# Nanobody mutations at the surface of an SseB N-terminal domain protein

The target was an SseB protein N-terminal domain-containing protein from Pseudonocardiales, possibly a single domain of the full protein. Its site comprised a largely hydrophobic strand, a helix bearing glutamates and a loop near the N terminus.

Target sequence: MEDRPVIPPMVYLACDSVDGDDFIVHVRATKDDERAVFVYSAYDRLLNCCGPHQRWVVLPTRNLERVAEHVHFDMILIDIEMPEELRRKAA

Starting nanobody (VHH): QVQLVESGGGLVQAEGSLRLSCLVSGDIFDLLIIGWYRQAPGKQREFVARIILRSNKKYADSVRGRFTISKDNSKKTLYLQMGSLQPEDTAVYYCRLNQNLVYWGQGTQVTVSS

Backbone model:
């Protein structure tokens, strides 16, 4: 039964900014001009993959399709390491 | 370790219908972003339809109203119901999964005769 990962009911969505109820989703352009969003299955995964300064919101996994209504993306990256050069730094 | 296998293609007369299937196997989450592309002879591969999660669907203008994308997560299967088929729909149809990596199937041939 360990062969198939299960998406948890809540995920962490990486953001460029979070201000009250408003947030700007971090979107990365790929080599093929596709847009990817980063989601994490747990806080410790987000921390390990993105570092301590990454902004985020937590939302029900089903609400990702609502995000897709307002944010154009073509790819979902799940628990993928954020490249060091893209990681947020302390102010 | 993730494989996509299309099926359901074939020869059909104009105005006919076909239903394509794409079976996804391997170690992967539920199908979060998956879709169909096609490539006609001598043309570049083009987008046909995509579904995100349960109900966020997008279609190319050329197929809107005639094709319906759907999926069954319990079976890890993506579908394309194609109606009102025209000779211009003749192509190899590919499924594509956009989760962590880009995965393509081998394609299934659809041929629409006049």
């Amino acid at each position: 039964m360990e062969d198939r990962p299960v998406i948890p009911p809540m995920v962490y969505l990486a953001c460029d900014s979070v201000d009250g109820d408003d947030f700007i989703v971090h979107v990365r352009a790929t080599k093929d001009d596709e847009r990817a969003v980063f989601v994490y299955s747990a806080y410790d995964r987000l921390l390990n993959c993105c570092g301590p300064h990454q902004r985020w919101v937590v939302l029900p996994t089903r609400n990702l399709e609502r995000v897709a209504e307002h944010v154009h993306f073509d790819m979902i990256l799940i628990d993928i390491e954020m490249p060091e050069e893209l990681r947020r730094k302390a102010a | 370790q993730v494989q996509l296998v299309e099926s359901g293609g074939g020869l059909v007369q104009a105005e006919g219908s076909l239903r394509l299937s794409c079976l996804v196997s391997g170690d992967i989450f539920d199908l979060l972003i998956i879709g169909w592309y096609r490539q006609a002879p001598g043309k570049q591969r083009e987008f046909v339809a995509r579904i995100i999660l349960r109900s966020n669907k997008k279609y190319a203008d050329s197929v809107r109203g005639r094709f319906t994308i759907s999926k069954d997560n319990s079976k890890k299967t993506l579908y394309l119901q194609m109606g009102s088929l025209q000779p211009e729909d003749t192509a190899v149809y590919y499924c594509r999964l956009n989760q962590n990596l880009v995965y393509w199937g081998q394609g299934t041939q659809v041929t629409v005769s006049s």

All structures and effects on binding came from computation, not experiment. Residues were numbered sequentially along each chain, not by an antibody scheme.

In the starting model, the binder's CDR3 lay along the target strand from M75 to I78, CDR2 met the helix around target E65, and CDR1 touched both the strand and the N-terminal loop. Each candidate was made from, and compared with, the baseline, meaning the best design up to that point.

## The helix and strand contacts

The first candidate combined L to Y at position 53 with N to D at position 98, and it scored below the baseline. Binder L53 had rested against target L64 and E65, while N98 had hydrogen-bonded to target E34 and the backbone of D74 and I76. The mutant could not be placed reliably, although repulsion between aspartate and E34 was a plausible contributor.

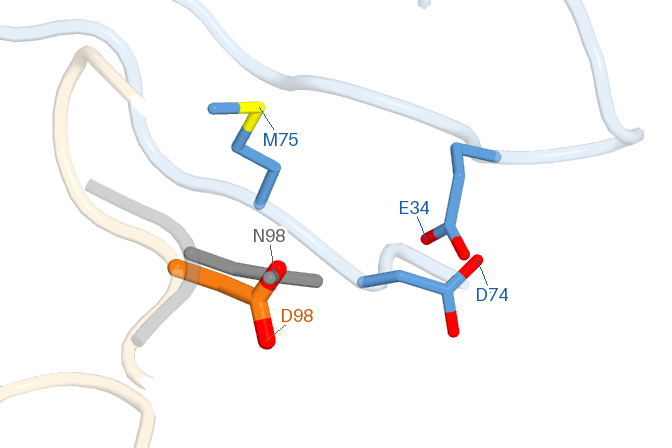
N to D at position 98 beside target E34, D74 and M75, with the old side chain in gray, the new one in orange and target residues in blue. Only one of the repeated predictions is pictured each time, with dashes for its possible hydrogen bonds; the discussion ignores those that don't recur across predictions.

With D to Q at position 27 and I to V at position 33, predicted binding was essentially unchanged. Either residue at position 27 only grazed the target's N terminus. The smaller valine kept contact with target I76 but gave up F73, D74 and M75, and binder N56 gained a backbone hydrogen bond to target E65. The mutations were not retained.

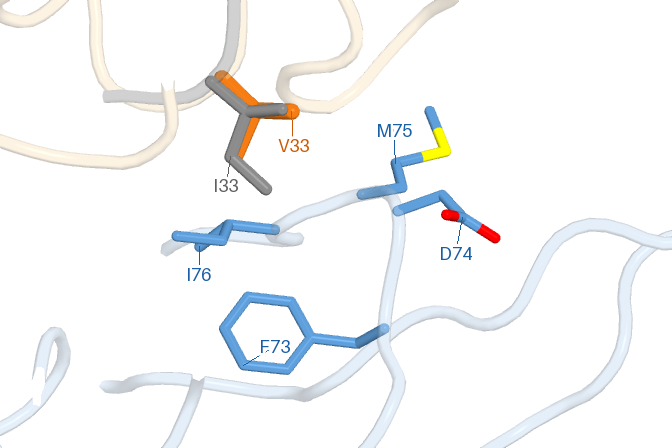
I to V at position 33, with target F73, D74, M75 and I76.

N to R at position 100, together with L to T at position 101, was predicted to be severely damaging. Binder N100 had paired its backbone with target I76, hydrogen-bonded to the backbone of I78 and touched I80, whereas L101 had only brushed target M75. No dependable complex emerged, but the earlier contacts made position 100 the likelier cause.

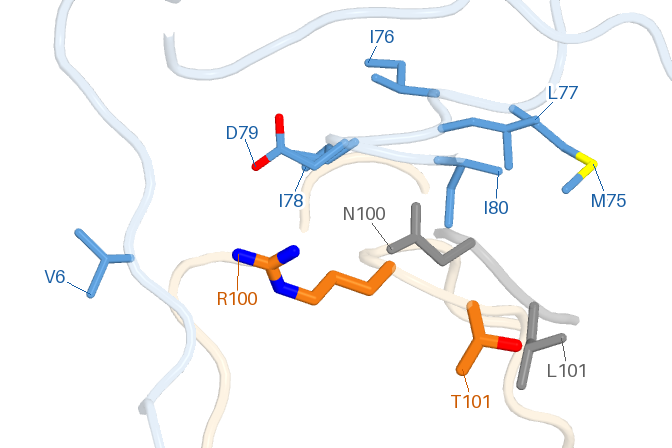
N to R at position 100 and L to T at position 101, with target V6 and M75 through I80.

A candidate carrying I to V at position 52 and R to E at position 54 scored above the baseline. Valine still touched target A68, and glutamate kept the backbone hydrogen bond to target E65 while losing arginine's salt bridge to it. Charge therefore did not explain the gain. A new contact between binder L53 and target R62 suggested that CDR2 sat more favorably, though neither mutation could be credited alone. Both entered the baseline.

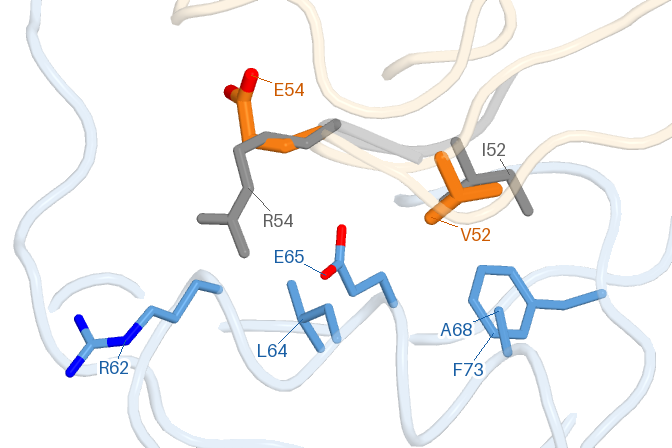
I to V at position 52 and R to E at position 54, with target R62, L64, E65, A68 and F73.

Predicted binding was weaker after L to I at position 32 and N to T at position 56. Isoleucine kept target I76 but no longer reached I78, and threonine lost asparagine's hydrogen bond to the backbone of target E65. Both new side chains branch close to the main chain, which may have limited their reach.

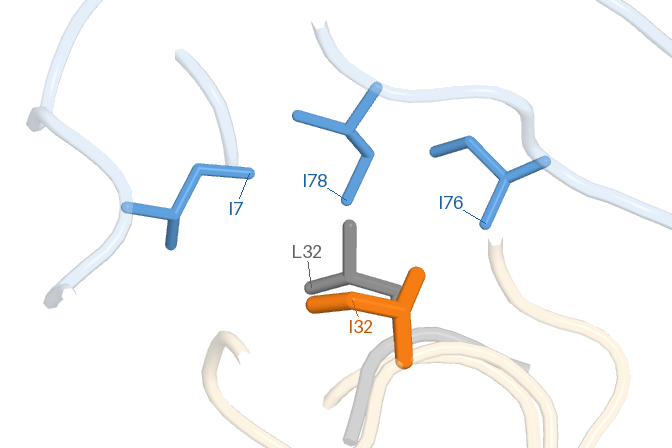
L to I at position 32, with target I7, I76 and I78.

## CDR3 and the target backbone

D to S at position 27 plus N to D at position 100 scored far below the baseline. Serine remained peripheral, but aspartate held none of asparagine's contacts with target I76, I78 and I80. Binder N98 also lost its bond to target E34. Aspartate resembles asparagine in shape but is charged and lacks its side-chain hydrogen-bond donor, which probably suited this strand poorly.

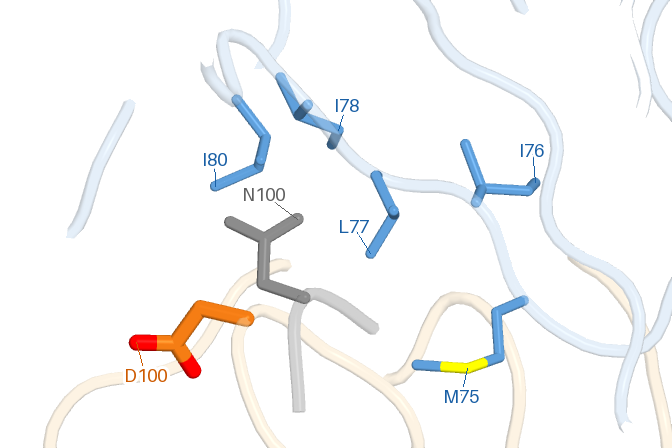
N to D at position 100, with target M75 through I78 and I80.

On its own, N to Y at position 98 was predicted to be highly damaging. Tyrosine still lay against target M75, but the hydrogen bonds to E34 and D74 disappeared, as did backbone pairing with I76. The bulky ring apparently kept CDR3 from sitting closely along the strand.

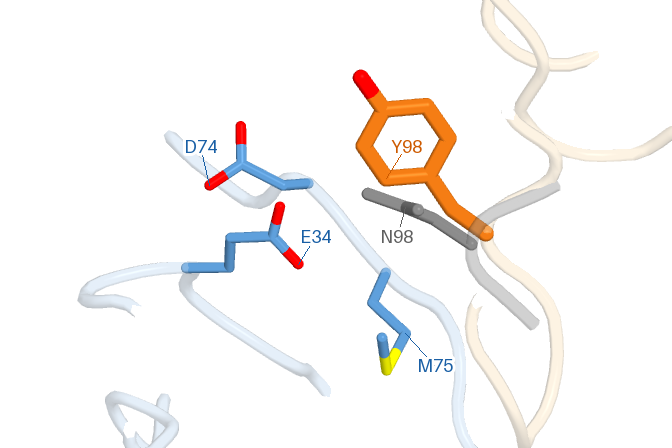
N to Y at position 98, with target E34, D74 and M75.

Combining S to E at position 55 with N to R at position 100 made predicted binding much weaker. Binder S55 had hydrogen-bonded to target E65, and N100 to the strand. The candidate had no credible placement, so charge repulsion at the helix and crowding at the strand remained conjectures.

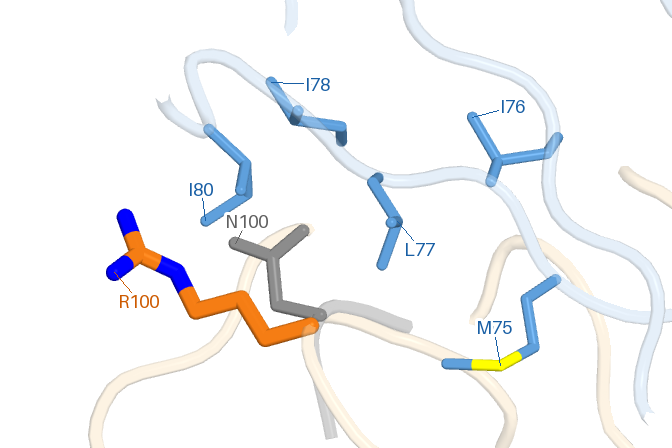
N to R at position 100, with target M75 through I78 and I80.

## CDR2 and its neighboring loops

The single mutation S to G at position 55 scored below the baseline. Glycine preserved the backbone hydrogen bond to target E65 but had no hydroxyl to make serine's side-chain bond. Binder V52 and L53 also lost contacts with the helix, suggesting that serine had helped to steady the loop.

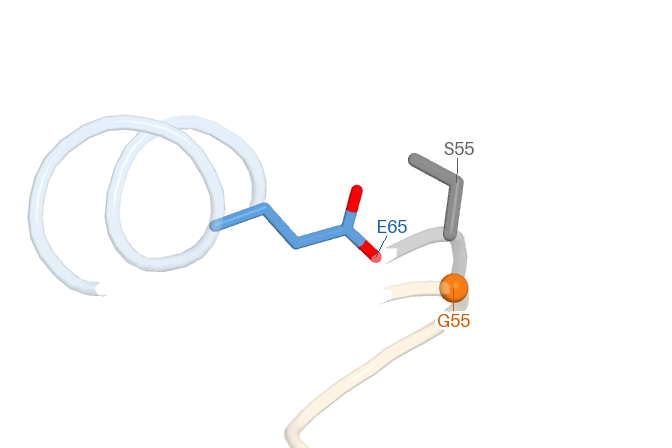
S to G at position 55, with target E65.

D to M at position 30 was predicted to be damaging. Aspartate had lain against target I7, whereas methionine found no lasting partner, and binder F29 lost target P5 and V6. Added hydrophobicity seemed of no use when the side chain did not engage the target.

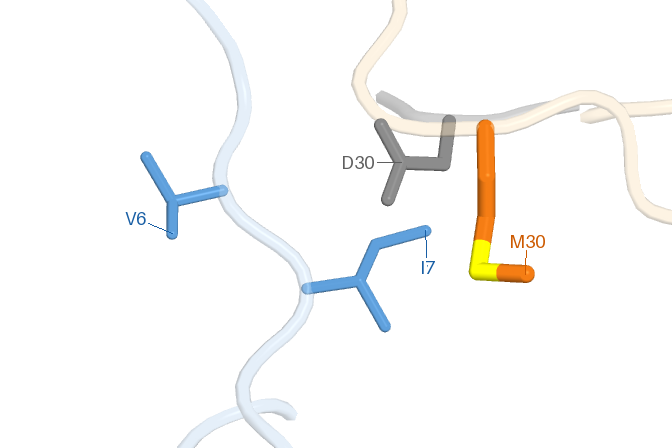
D to M at position 30, with target V6 and I7.

The candidate with D to I at position 30 and L to V at position 53 scored far below the baseline. The nanobody adopted a different orientation, with residue 30 moving from target I7 to R62 and E65. Leucine 53 had spanned target T61, R62, L64 and E65, while valine met E65 and A68. The new contacts reflected this rearrangement, which could not be assigned to either mutation.

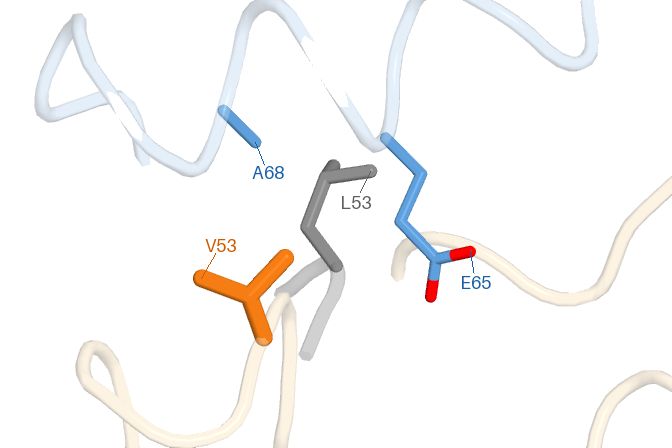
L to V at position 53, with target E65 and A68 and the old binder superimposed on the new pose.

L to P at position 53, paired with R to I at position 96, gave much weaker predicted binding. No reliable arrangement was obtained. Proline may have distorted CDR2 where leucine had met the helix, and isoleucine could not reproduce the salt bridge from binder R96 to target E34.

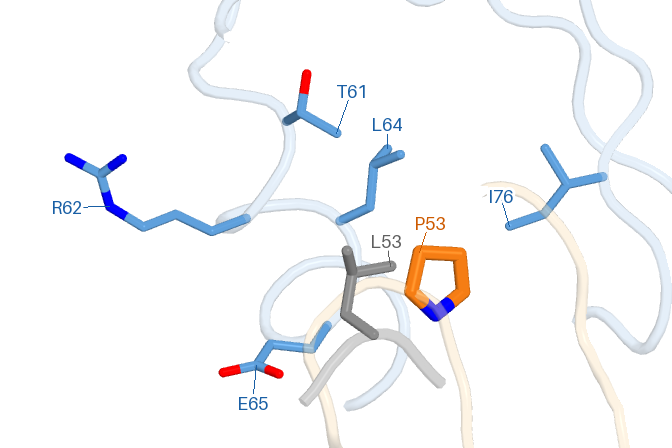
L to P at position 53, overlaid on the earlier design's pose, with target T61, R62, L64, E65 and I76.

Together, L to G at position 53 and N to G at position 100 were predicted to be severely damaging. These mutations removed side chains that had faced the helix and the strand, respectively, and the binding mode was left uncertain. Lost packing and greater loop flexibility were both possible causes.

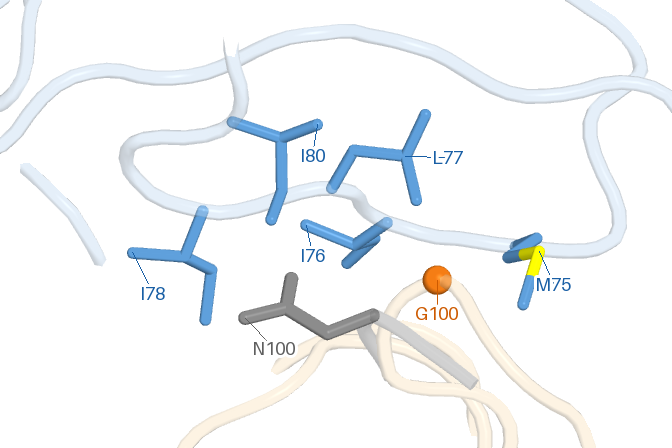
N to G at position 100, overlaid on the earlier design's pose, with target M75 through I78 and I80.

## CDR1 and CDR3 around the strand

With L to I at position 31, predicted binding was stronger. Neither side chain made persistent contact with the target. Elsewhere, binder N56 gained contact with target A68, while binder D30 and L53 lost target I7 and T61, respectively. These shifts did not clearly explain the gain, which may have arisen indirectly through the shape of CDR1. The mutation joined the baseline.

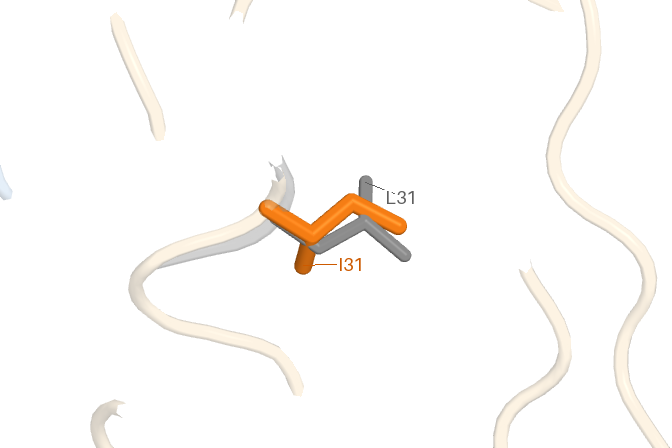
L to I at position 31, with no target residue near enough to be drawn.

N to D at position 98, this time alone, scored below the new baseline. Contact with target M75 and backbone pairing with I76 survived, but the hydrogen bond to the backbone of D74 was lost, and a negative charge now sat near target E34. Both changes suggested a preference for a neutral hydrogen-bond donor.

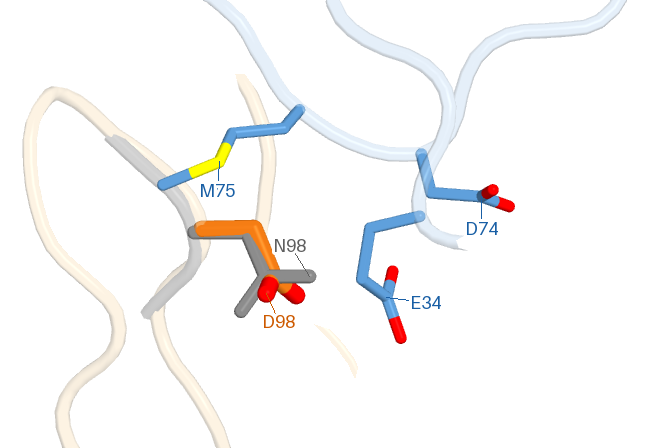
N to D at position 98, with target E34, D74 and M75.

Changing L to W at position 32 weakened predicted binding. In this baseline leucine touched only target I76, whereas tryptophan also reached P8, V11, T61, L64 and I78. Binder D30 regained target I7 as binder F29 lost it. The broader contact did not account for the result, though the large ring may have displaced its neighbors.

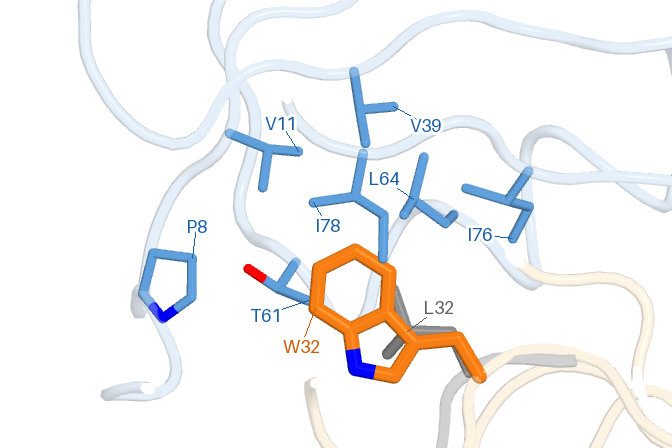
L to W at position 32, with target P8, V11, V39, T61, L64, I76 and I78.

A candidate bearing N to I at position 98 scored far below the baseline. Isoleucine retained contact with target M75 and backbone pairing with I76, but could not hydrogen-bond to D74. Hydrophobic contact thus appeared to be a poor substitute for the amide.

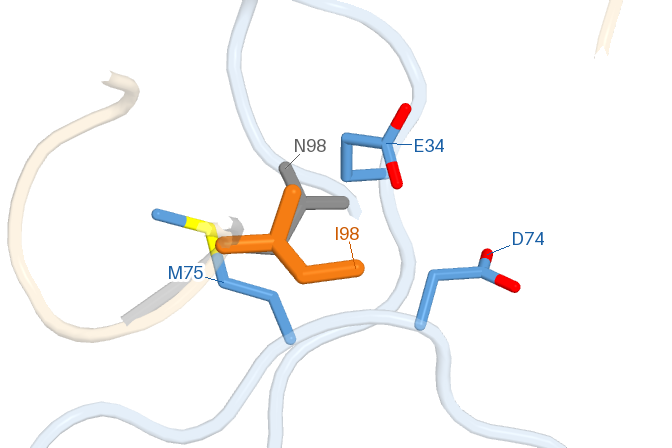
N to I at position 98, with target E34, D74 and M75.

L to F at position 32 with N to G at position 100 was predicted to be highly damaging. Both original residues had engaged target I76, and the mutant could not be positioned with confidence. The result resembled those of other candidates lacking N100, although phenylalanine may also have contributed.

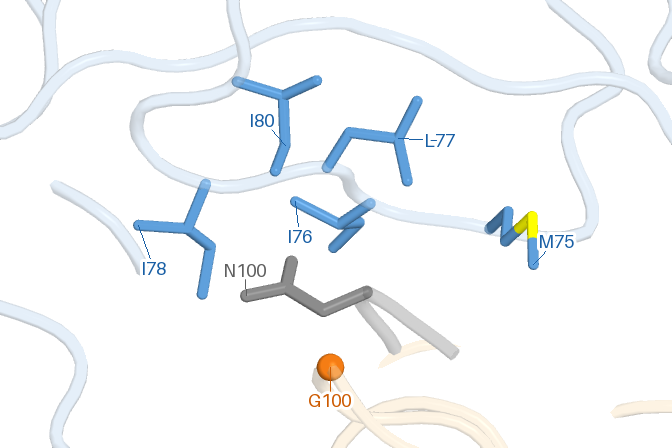
N to G at position 100, with target M75 through I78 and I80.

## The interface as a whole

The best design carried L to I at position 31, I to V at position 52 and R to E at position 54. It scored far above the starting nanobody, and its interface was predicted with moderate confidence.

Final sequence: QVQLVESGGGLVQAEGSLRLSCLVSGDIFDILIIGWYRQAPGKQREFVARIVLESNKKYADSVRGRFTISKDNSKKTLYLQMGSLQPEDTAVYYCRLNQNLVYWGQGTQVTVSS

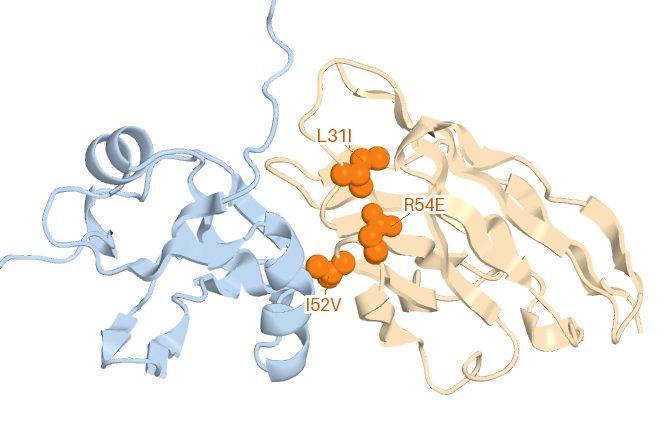
The final complex, with the target in pale blue, the binder in pale orange and side chains that differ from the start as orange spheres.

The predictions favored a binder whose CDR3 hydrogen-bonded along the target backbone from D74 to I78, with asparagine at positions 98 and 100. The evidence was most direct at position 98, where acidic, aromatic and aliphatic replacements each scored lower on their own. Every candidate altered at position 100 scored far lower, but each carried a second mutation. Nearby, binder R96 supplied a positive partner for target E34.

At the helix, the favored CDR2 had leucine at position 53 and small polar residues, S55 and N56, bonded to target E65. Of these, only serine was tested alone. Binder V52 and E54 were favored as a pair, so a salt bridge to target E65 appeared dispensable. In CDR1, hydrophobic F29, L32 and I33 covered target P5, I7, F73, I76 and I78, with valine tolerated at position 33 in a double mutant and isoleucine preferred to leucine at the non-contacting position 31.

The predictions argued against negative charge near target E34, glycine at binder position 55, methionine at position 30 and tryptophan at position 32. Overall, they favored preserving the hydrogen bonds to the strand and helix, with modestly sized hydrophobic side chains around them.